# Fitting a minibinder to an archaeal helix-turn-helix protein

A lone glutamate stands out in this binding site, the only acidic residue on a surface of lysines, arginines and hydrophobic side chains. The target is an HTH hxlR-type domain-containing protein from unclassified Theionarchaea, possibly just one domain of it. All structures and binding effects here are computed, with none measured in a laboratory.

Target sequence: MEDKDIREFHKVLGLTATVDILKSIEQGKGQYKDFLQIAGVAIINRRIRQLIDIRIIEHHFEREHKRREWYTLTKKGKRVVKAINRLEEAFQKE

Starting 92-residue minibinder: MSLSEKRAEAKEKLKAKAEDLLQQENPSKEFMEEILRDVEEILKENLGFTEEQKREVRRYIEEAKRALREDEGEGDKVAAAAFALVEVLESQ

Predicted structure:
Amino acid sequence: MEDKDIREFHKVLGLTATVDILKSIEQGKGQYKDFLQIAGVAIINRRIRQLIDIRIIEHHFEREHKRREWYTLTKKGKRVVKAINRLEEAFQKE
Amino acid sequence: MSLSEKRAEAKEKLKAKAEDLLQQENPSKEFMEEILRDVEEILKENLGFTEEQKREVRRYIEEAKRALREDEGEGDKVAAAAFALVEVLESQ
Repeated sequence: MEDKDIREFHKVLGLTATVDILKSIEQGKGQYKDFLQIAGVAIINRRIRQLIDIRIIEHHFEREHKRREWYTLTKKGKRVVKAINRLEEAFQKE
Repeated sequence: MSLSEKRAEAKEKLKAKAEDLLQQENPSKEFMEEILRDVEEILKENLGFTEEQKREVRRYIEEAKRALREDEGEGDKVAAAAFALVEVLESQ
């Protein structure tokens, strides 16, 4: 993994709404409208693009009977969220 | 009508449609195509857009067009394109 890729990851991780979006998906709230509960449209649009570009999340579409769209964590995304949870636990521990 | 008034009118109409799209459980392809056409038409009116703003919105437009052609994930892509232009219209 190149230093540029890691720098982009660190940048995106520290931006507004990133962790909240990832946790929302982990909790089963992975629709675009769910993310709009977290932050404004401009921020959400940018974060979704950024997270897709670094392969942390992916977009899904199902058209059978109803048109459904949602986002899930990739295999990489699941590892990242697990690491974030452990980092937060370490910070909160006395 | 002044430039400021034209921008405000375009923004309010597009935002209302984009919000309606997000509220629908099963939006029609025709409605999504209407919204995308509105985005393209507003962008072409050249209501004080910088080249960077045009380029950014066009990237969203192209992604939405691809999703519409492929019948895959077009609702979120059309909404994203519409809101990208709404953001540009709000920036002044």

That glutamate is the target's Glu69, on a strand just after the basic loop carrying Arg63, Lys66, Arg67 and Arg68. Every substitution is in the binder, and each mutant is compared with the reference, the best design up to that point.

## 1. What does G73K/A80Y/A84Y/E87M do?

Result: Predicted affinity is lower, and the mutant is set aside. In the reference, Ala80 hydrogen-bonds through its backbone to target Asn45, Glu87 forms a salt bridge with target Arg46, and Gly73 and Ala84 only graze the surface. The mutant cannot be placed reliably, so no single substitution can be blamed.

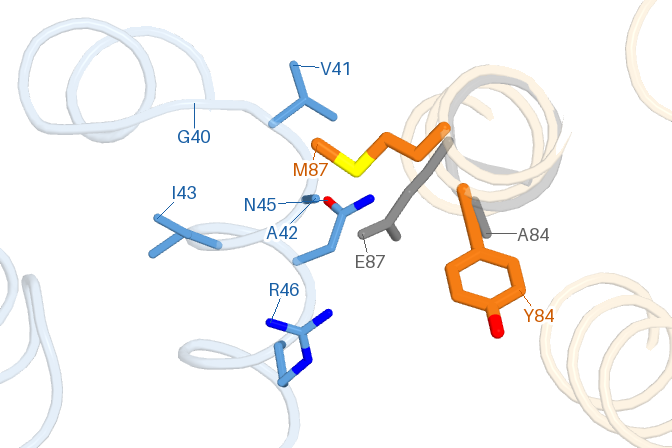
E87M and A84Y, laid onto the earlier pose near target Val41, Ala42, Asn45 and Arg46, with old side chains gray, new ones orange and target residues blue. Throughout, dashed lines are the polar contacts of just the one model drawn; some don't hold up in repeat predictions, and the text doesn't count them.

## 2. How does E87W fare?

Result: This mutant is expected to be a weaker binder and is dropped. Binder Glu87 rests on target Ala42 while pairing with Arg46. Tryptophan adds bulk and cannot form that salt bridge, a plausible cause, though its pose is uncertain.

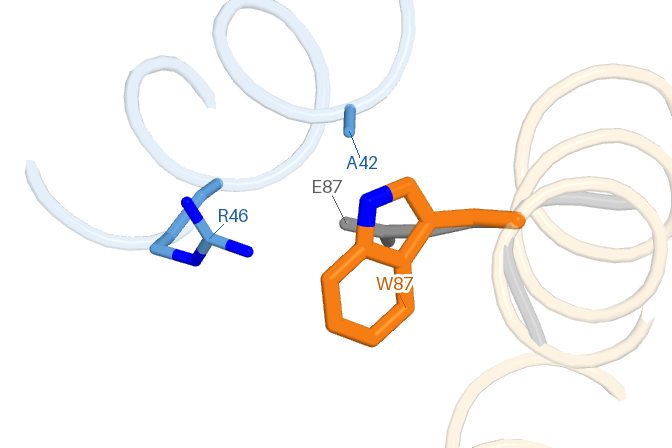
E87W, laid onto the earlier pose beside target Ala42 and Arg46.

## 3. Does K77Y make a difference?

Result: The substitution is predicted to be harmless, but is not kept. Binder Lys77, on helix 4, only brushes target His59, so there may be little to lose. No dependable pose shows what tyrosine does instead.

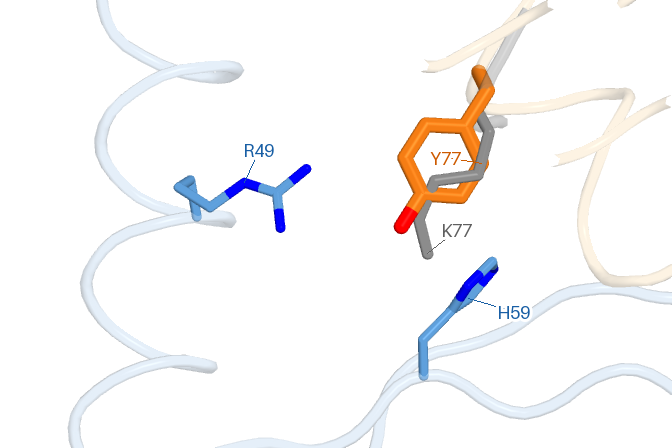
K77Y with target Arg49 and His59.

## 4. What happens with E72N/D76P/A80L/E87R?

Result: The modelled interaction gets weaker, and the reference stays. Binder Glu72 makes little contact, but Asp76 hydrogen-bonds to target His59, Tyr71 and Glu69. Proline lacks its polar side chain and backbone NH, leucine enlarges position 80, and Arg87 reverses the charge facing target Arg46. With no reliable pose, all remain suspects.

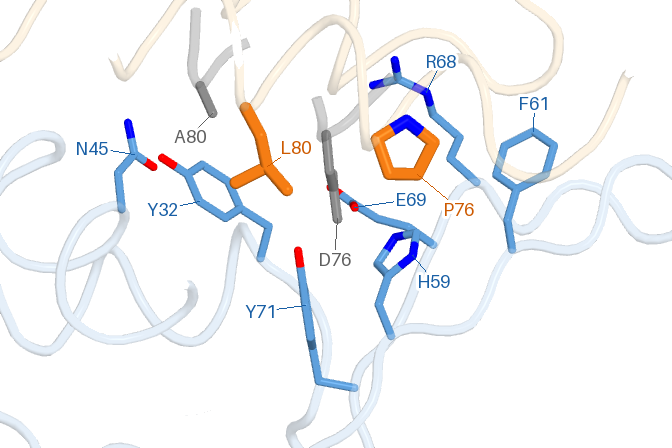
D76P and A80L among target Tyr32, Asn45, His59, Glu69 and Tyr71.

## 5. What about M32L?

Result: Predicted affinity is essentially unchanged, so methionine stays. Binder Met32, on helix 2, skims target Arg67, while leucine has no lasting contact. The pose shifts: binder Leu22 moves from target Tyr32 to Lys33, Glu25 loses target Lys66, and Asn26 and Tyr60 pick up target Lys66 and Val41, respectively. These exchanges appear to cancel.

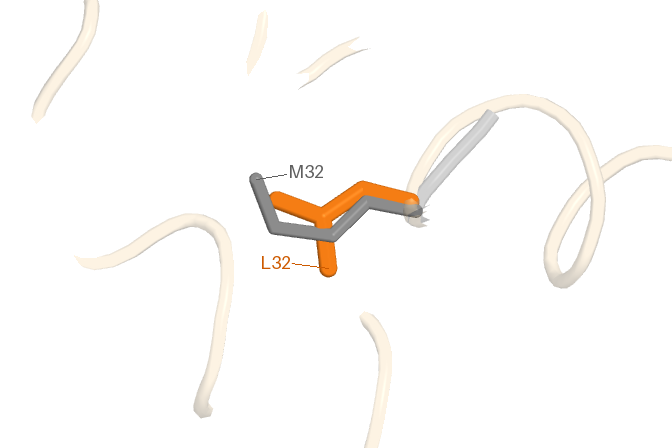
M32L, with the old binder laid onto the new pose and no target residue near enough to draw.

## 6. What is the effect of A80V?

Result: It is predicted to be harmful and is discarded. Binder Ala80 meets target Asn45 through its backbone, suggesting a close approach. Branched valine may crowd that spot or suit helix 4 less well, but the mutant has no trustworthy pose to check.

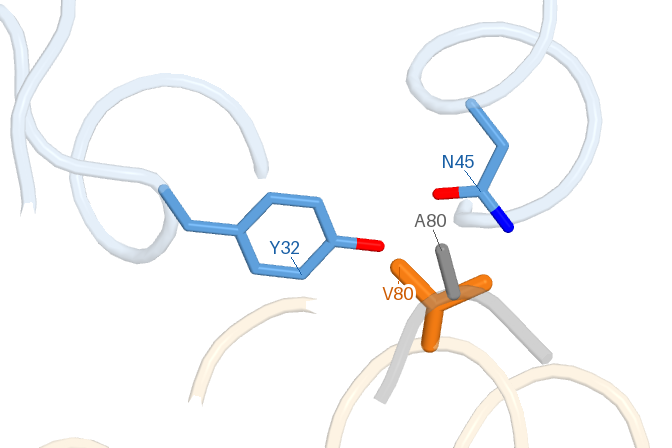
A80V between target Tyr32 and Asn45.

## 7. How does G73P compare?

Result: The mutant is predicted to bind more tightly and becomes the reference. Glycine and proline both make only glancing contact from the loop before helix 4, so proline may work by stiffening it.

Elsewhere, binder Leu22, Tyr60 and Glu72 gain packing on target Lys33, Asn45 and Arg63, respectively. Binder Asp71 and Asp76 lose hydrogen bonds to target Arg63 and His59, and Glu74 loses its salt bridge to target Arg67.

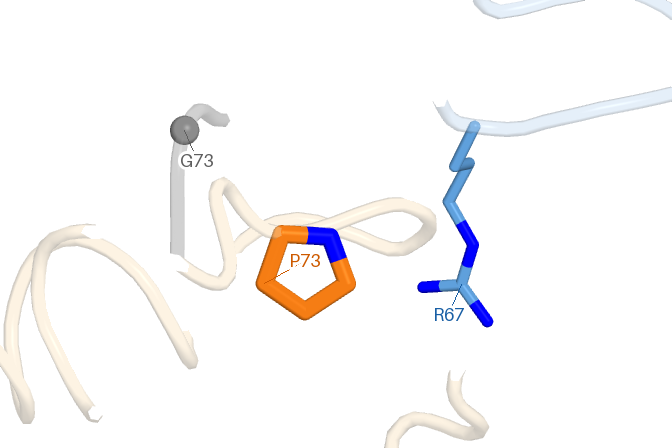
G73P near target Arg67, with the old binder laid onto the new pose.

## 8. What does E19M/Q23D/D76N/A84F bring?

Result: Predicted affinity is higher, and all four substitutions carry forward. On helix 1, position 19 stays out of steady contact, while Asp23 turns a faint touch on target Lys33 into a salt bridge. Asn76 keeps aspartate's packing on target Tyr32 and Glu69, but replaces the like-charge pairing with Glu69 by a hydrogen bond.

Phe84 packs against target Val41, which alanine hardly reached. Binder Tyr60 also moves onto Val41 as Phe83 leaves it. Several changes make chemical sense, but none can be credited alone.

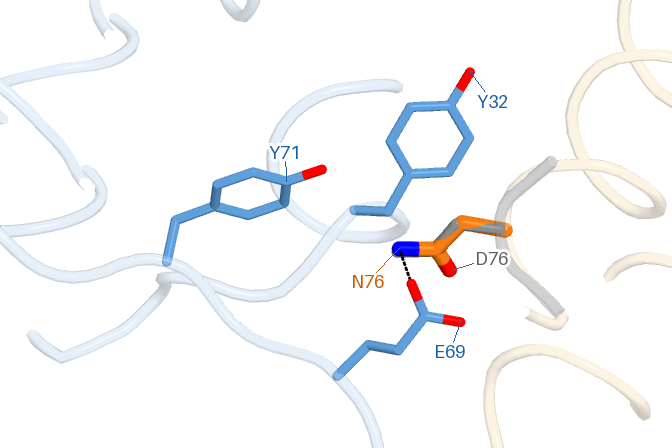
D76N with target Tyr32, Glu69 and Tyr71.

## 9. And N76Y?

Result: The modelled interaction gets much weaker, so asparagine stays. Binder Asn76 fits against target Tyr32 and bonds to Glu69 through both backbone and side chain. A tyrosine ring is probably too large for this niche, although no convincing pose emerges to show it.

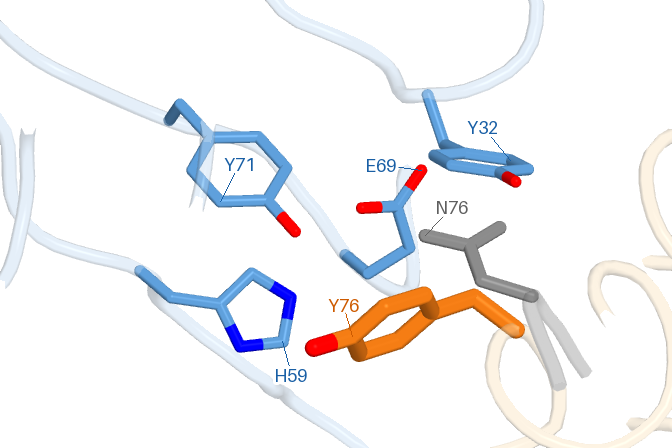
N76Y among target Tyr32, His59, Glu69 and Tyr71.

## 10. Where does E25H/E72D/E74I/F84L lead?

Result: The mutant is predicted to bind more weakly and is not kept. Each substituted position loosens its hold on the target: 25 on Lys66, 72 on Arg63, 74 on Phe61 and Glu69, and 84 on Val41. Binder Pro73 gains packing on target His59 and Phe61, and Ile74 removes a negative charge near Glu69, but this apparently does not compensate.

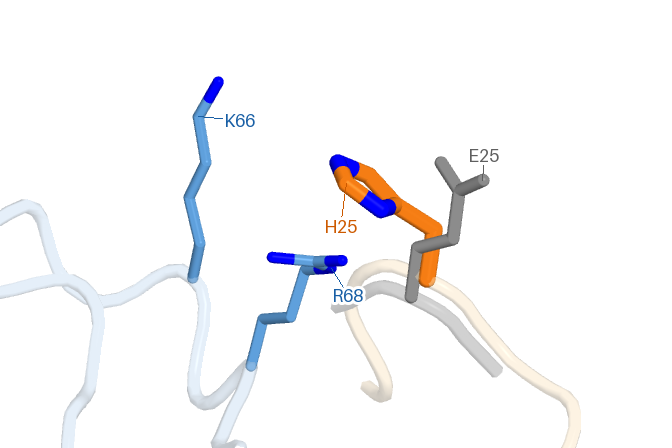
E25H beside target Lys66 and Arg68.

## 11. What does the charge reversal E25K do?

Result: Predicted affinity holds about level, and glutamate is retained. Binder Glu25 lies against target Lys66, and lysine puts a like charge there instead. The contacts do not explain this tolerance, though flexible, solvated side chains may soften the repulsion.

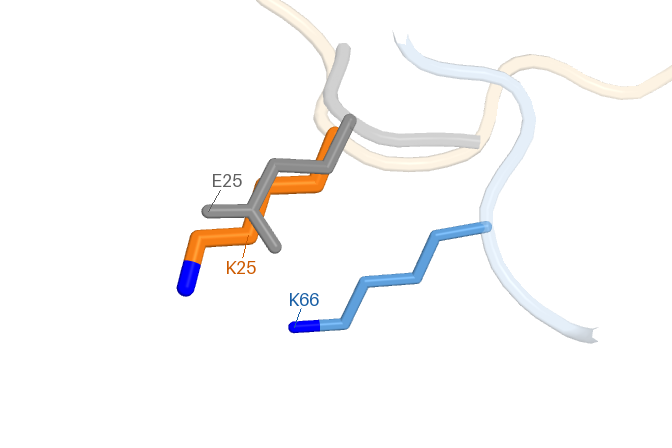
E25K next to target Lys66.

## 12. How does L22E turn out?

Result: It is expected to be a far weaker binder, so leucine stays. Leu22, on helix 1, packs against target Tyr32 and Lys33. Glutamate keeps only Lys33, without forming a salt bridge, and binder Glu74 slips off target Phe61. Pushing a charge into a partly hydrophobic patch probably costs more than the nearby lysine repays.

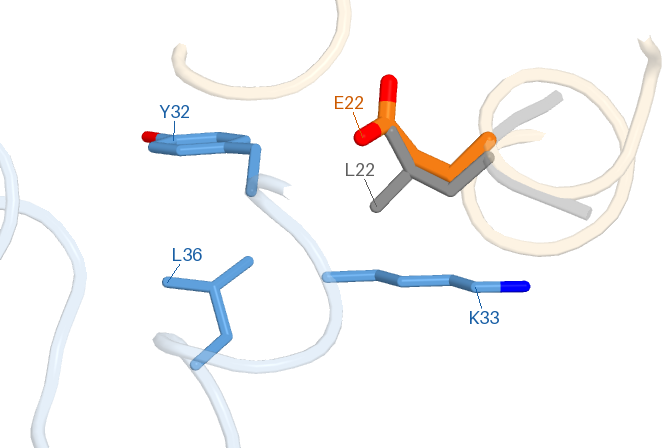
L22E facing target Tyr32, Lys33 and Leu36.

## 13. What comes of E72Q/E74R/F84Q/E87A?

Result: Predicted affinity is much lower, and the reference stands. The mutant has no credible pose, so only the old contacts offer clues. Binder Glu72 and Glu74 lie on target Arg63 and Phe61, Phe84 covers target Val41, and Glu87 now hydrogen-bonds to Val41's backbone. Removing acids opposite a basic site and making position 84 polar could both contribute.

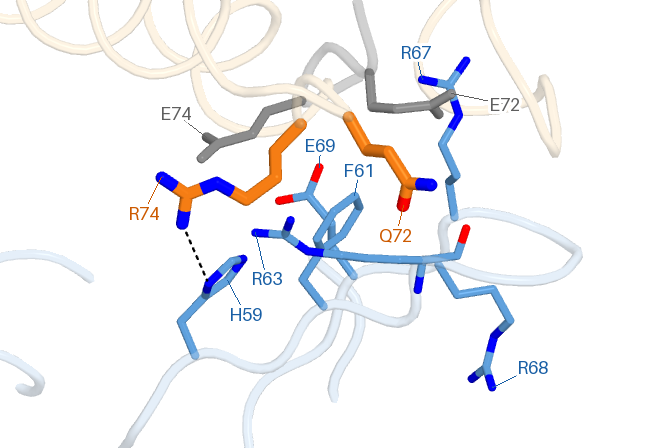
E74R and E72Q near target Phe61, Arg63, Arg67 and Glu69.

## 14. What changes with F83V?

Result: The substitution is predicted to be helpful and joins the reference. On helix 4, Phe83 packs on target Leu36, whereas the smaller valine reaches both Leu36 and Val41. Binder Glu72 also gains a salt bridge to target Arg67. A compact side chain seems to nestle better into this hydrophobic patch.

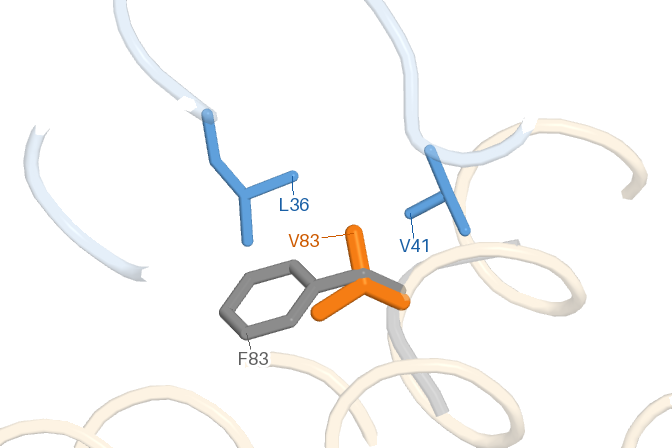
F83V against target Leu36 and Val41.

## 15. What does A80I do in this background?

Result: The mutant is predicted to bind more weakly, and alanine remains. Binder Ala80 now packs on target Tyr32. Isoleucine does too, but binder Asn76 loses its own contact with that ring. Together with A80V, this suggests little room for a larger, branched side chain.

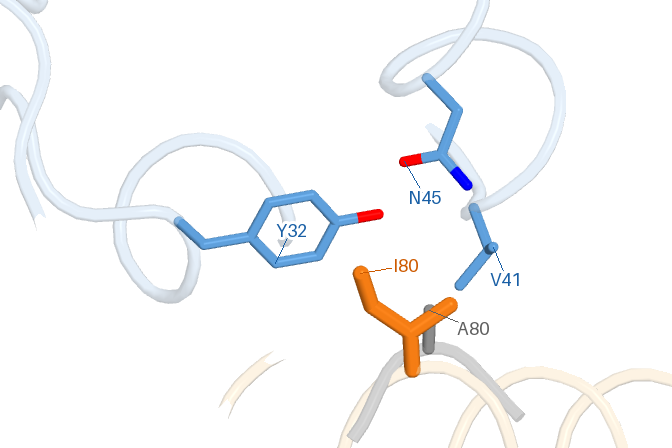
A80I with target Tyr32, Val41 and Asn45.

## 16. Does E25D matter?

Result: The modelled interaction gets stronger, and this becomes the reference. The shorter Asp25 moves its salt bridge from target Lys66 to Arg67, packs on both, and makes a backbone-to-backbone hydrogen bond with Arg68. Binder Asn26 also bonds to Arg68, while Pro27 and Glu72 give up Arg67. Since E25K was neutral, the gain probably reflects how the loops fit together more than charge alone.

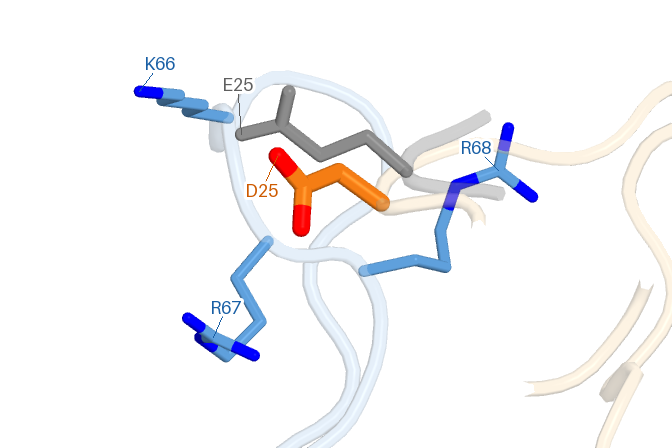
E25D with target Lys66, Arg67 and Arg68.

## 17. How does D23N/D25E/E72R/V83I perform?

Result: Predicted affinity is lower, so the mutant is dropped. Asn23 trades the salt bridge to target Lys33 for a hydrogen bond. Glu25 pairs with target Lys66 again and shifts its backbone bond from Arg68 to Arg67. Arg72 adds hydrogen bonding to target Arg63, and Ile83 keeps valine's partners. Undoing E25D probably contributes, but the effects cannot be separated.

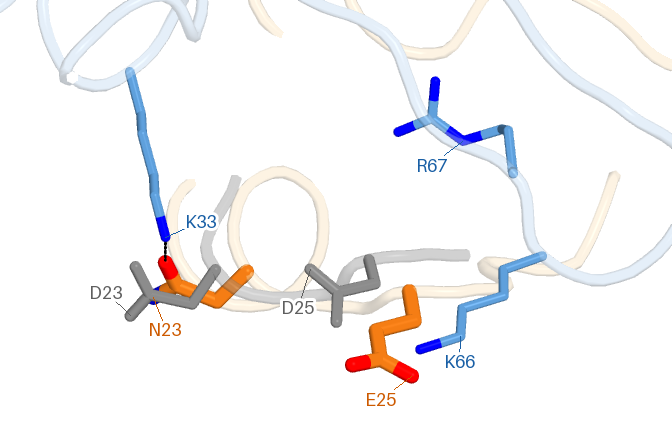
D25E and D23N with target Lys33, Lys66 and Arg67.

## The final design

The best design is mutant 16, which carries E19M/Q23D/E25D/G73P/D76N/F83V/A84F. Its predicted affinity is far higher than that of the start, and its interface is modelled with confidence.

Final sequence: MSLSEKRAEAKEKLKAKAMDLLDQDNPSKEFMEEILRDVEEILKENLGFTEEQKREVRRYIEEAKRALREDEPEGNKVAAAAVFLVEVLESQ

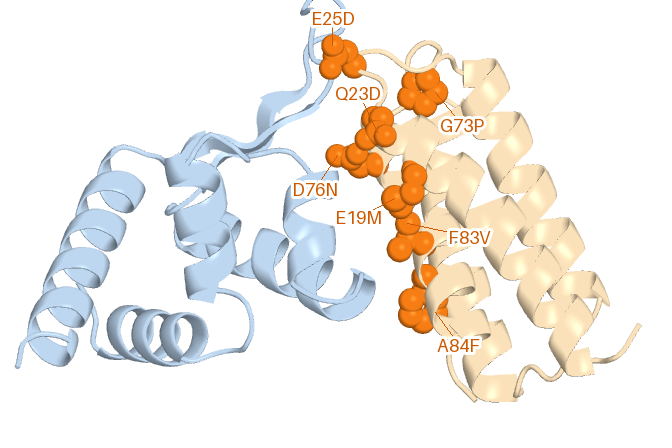
The whole final complex, with the target pale blue, the binder pale orange and side chains that differ from the start as orange spheres.

## What this target wants from a binder

The predictions favor hydrophobic cover for target Leu36 and Val41: a compact valine at binder position 83, supported by Phe84 and Tyr60, with Glu87 bonding to Val41's backbone. Near target Tyr32 and Glu69, they favor a small alanine at 80 and a modest polar side chain such as asparagine at 76.

Opposite target Lys33, the preferred arrangement is hydrophobic Leu22 beside acidic Asp23. The target's basic loop is best met by a short aspartate at 25, helped by Asn26, while proline at 73 is favored between the contacting Glu72 and Glu74. Support for Asp23, Asn76 and Phe84 comes partly or wholly from grouped substitutions, so their individual contributions are less certain.

The predictions argue most strongly against glutamate at 22 and a bulky ring at 76. They also disfavor branched side chains at 80 and, at least in the starting design, tryptophan at 87.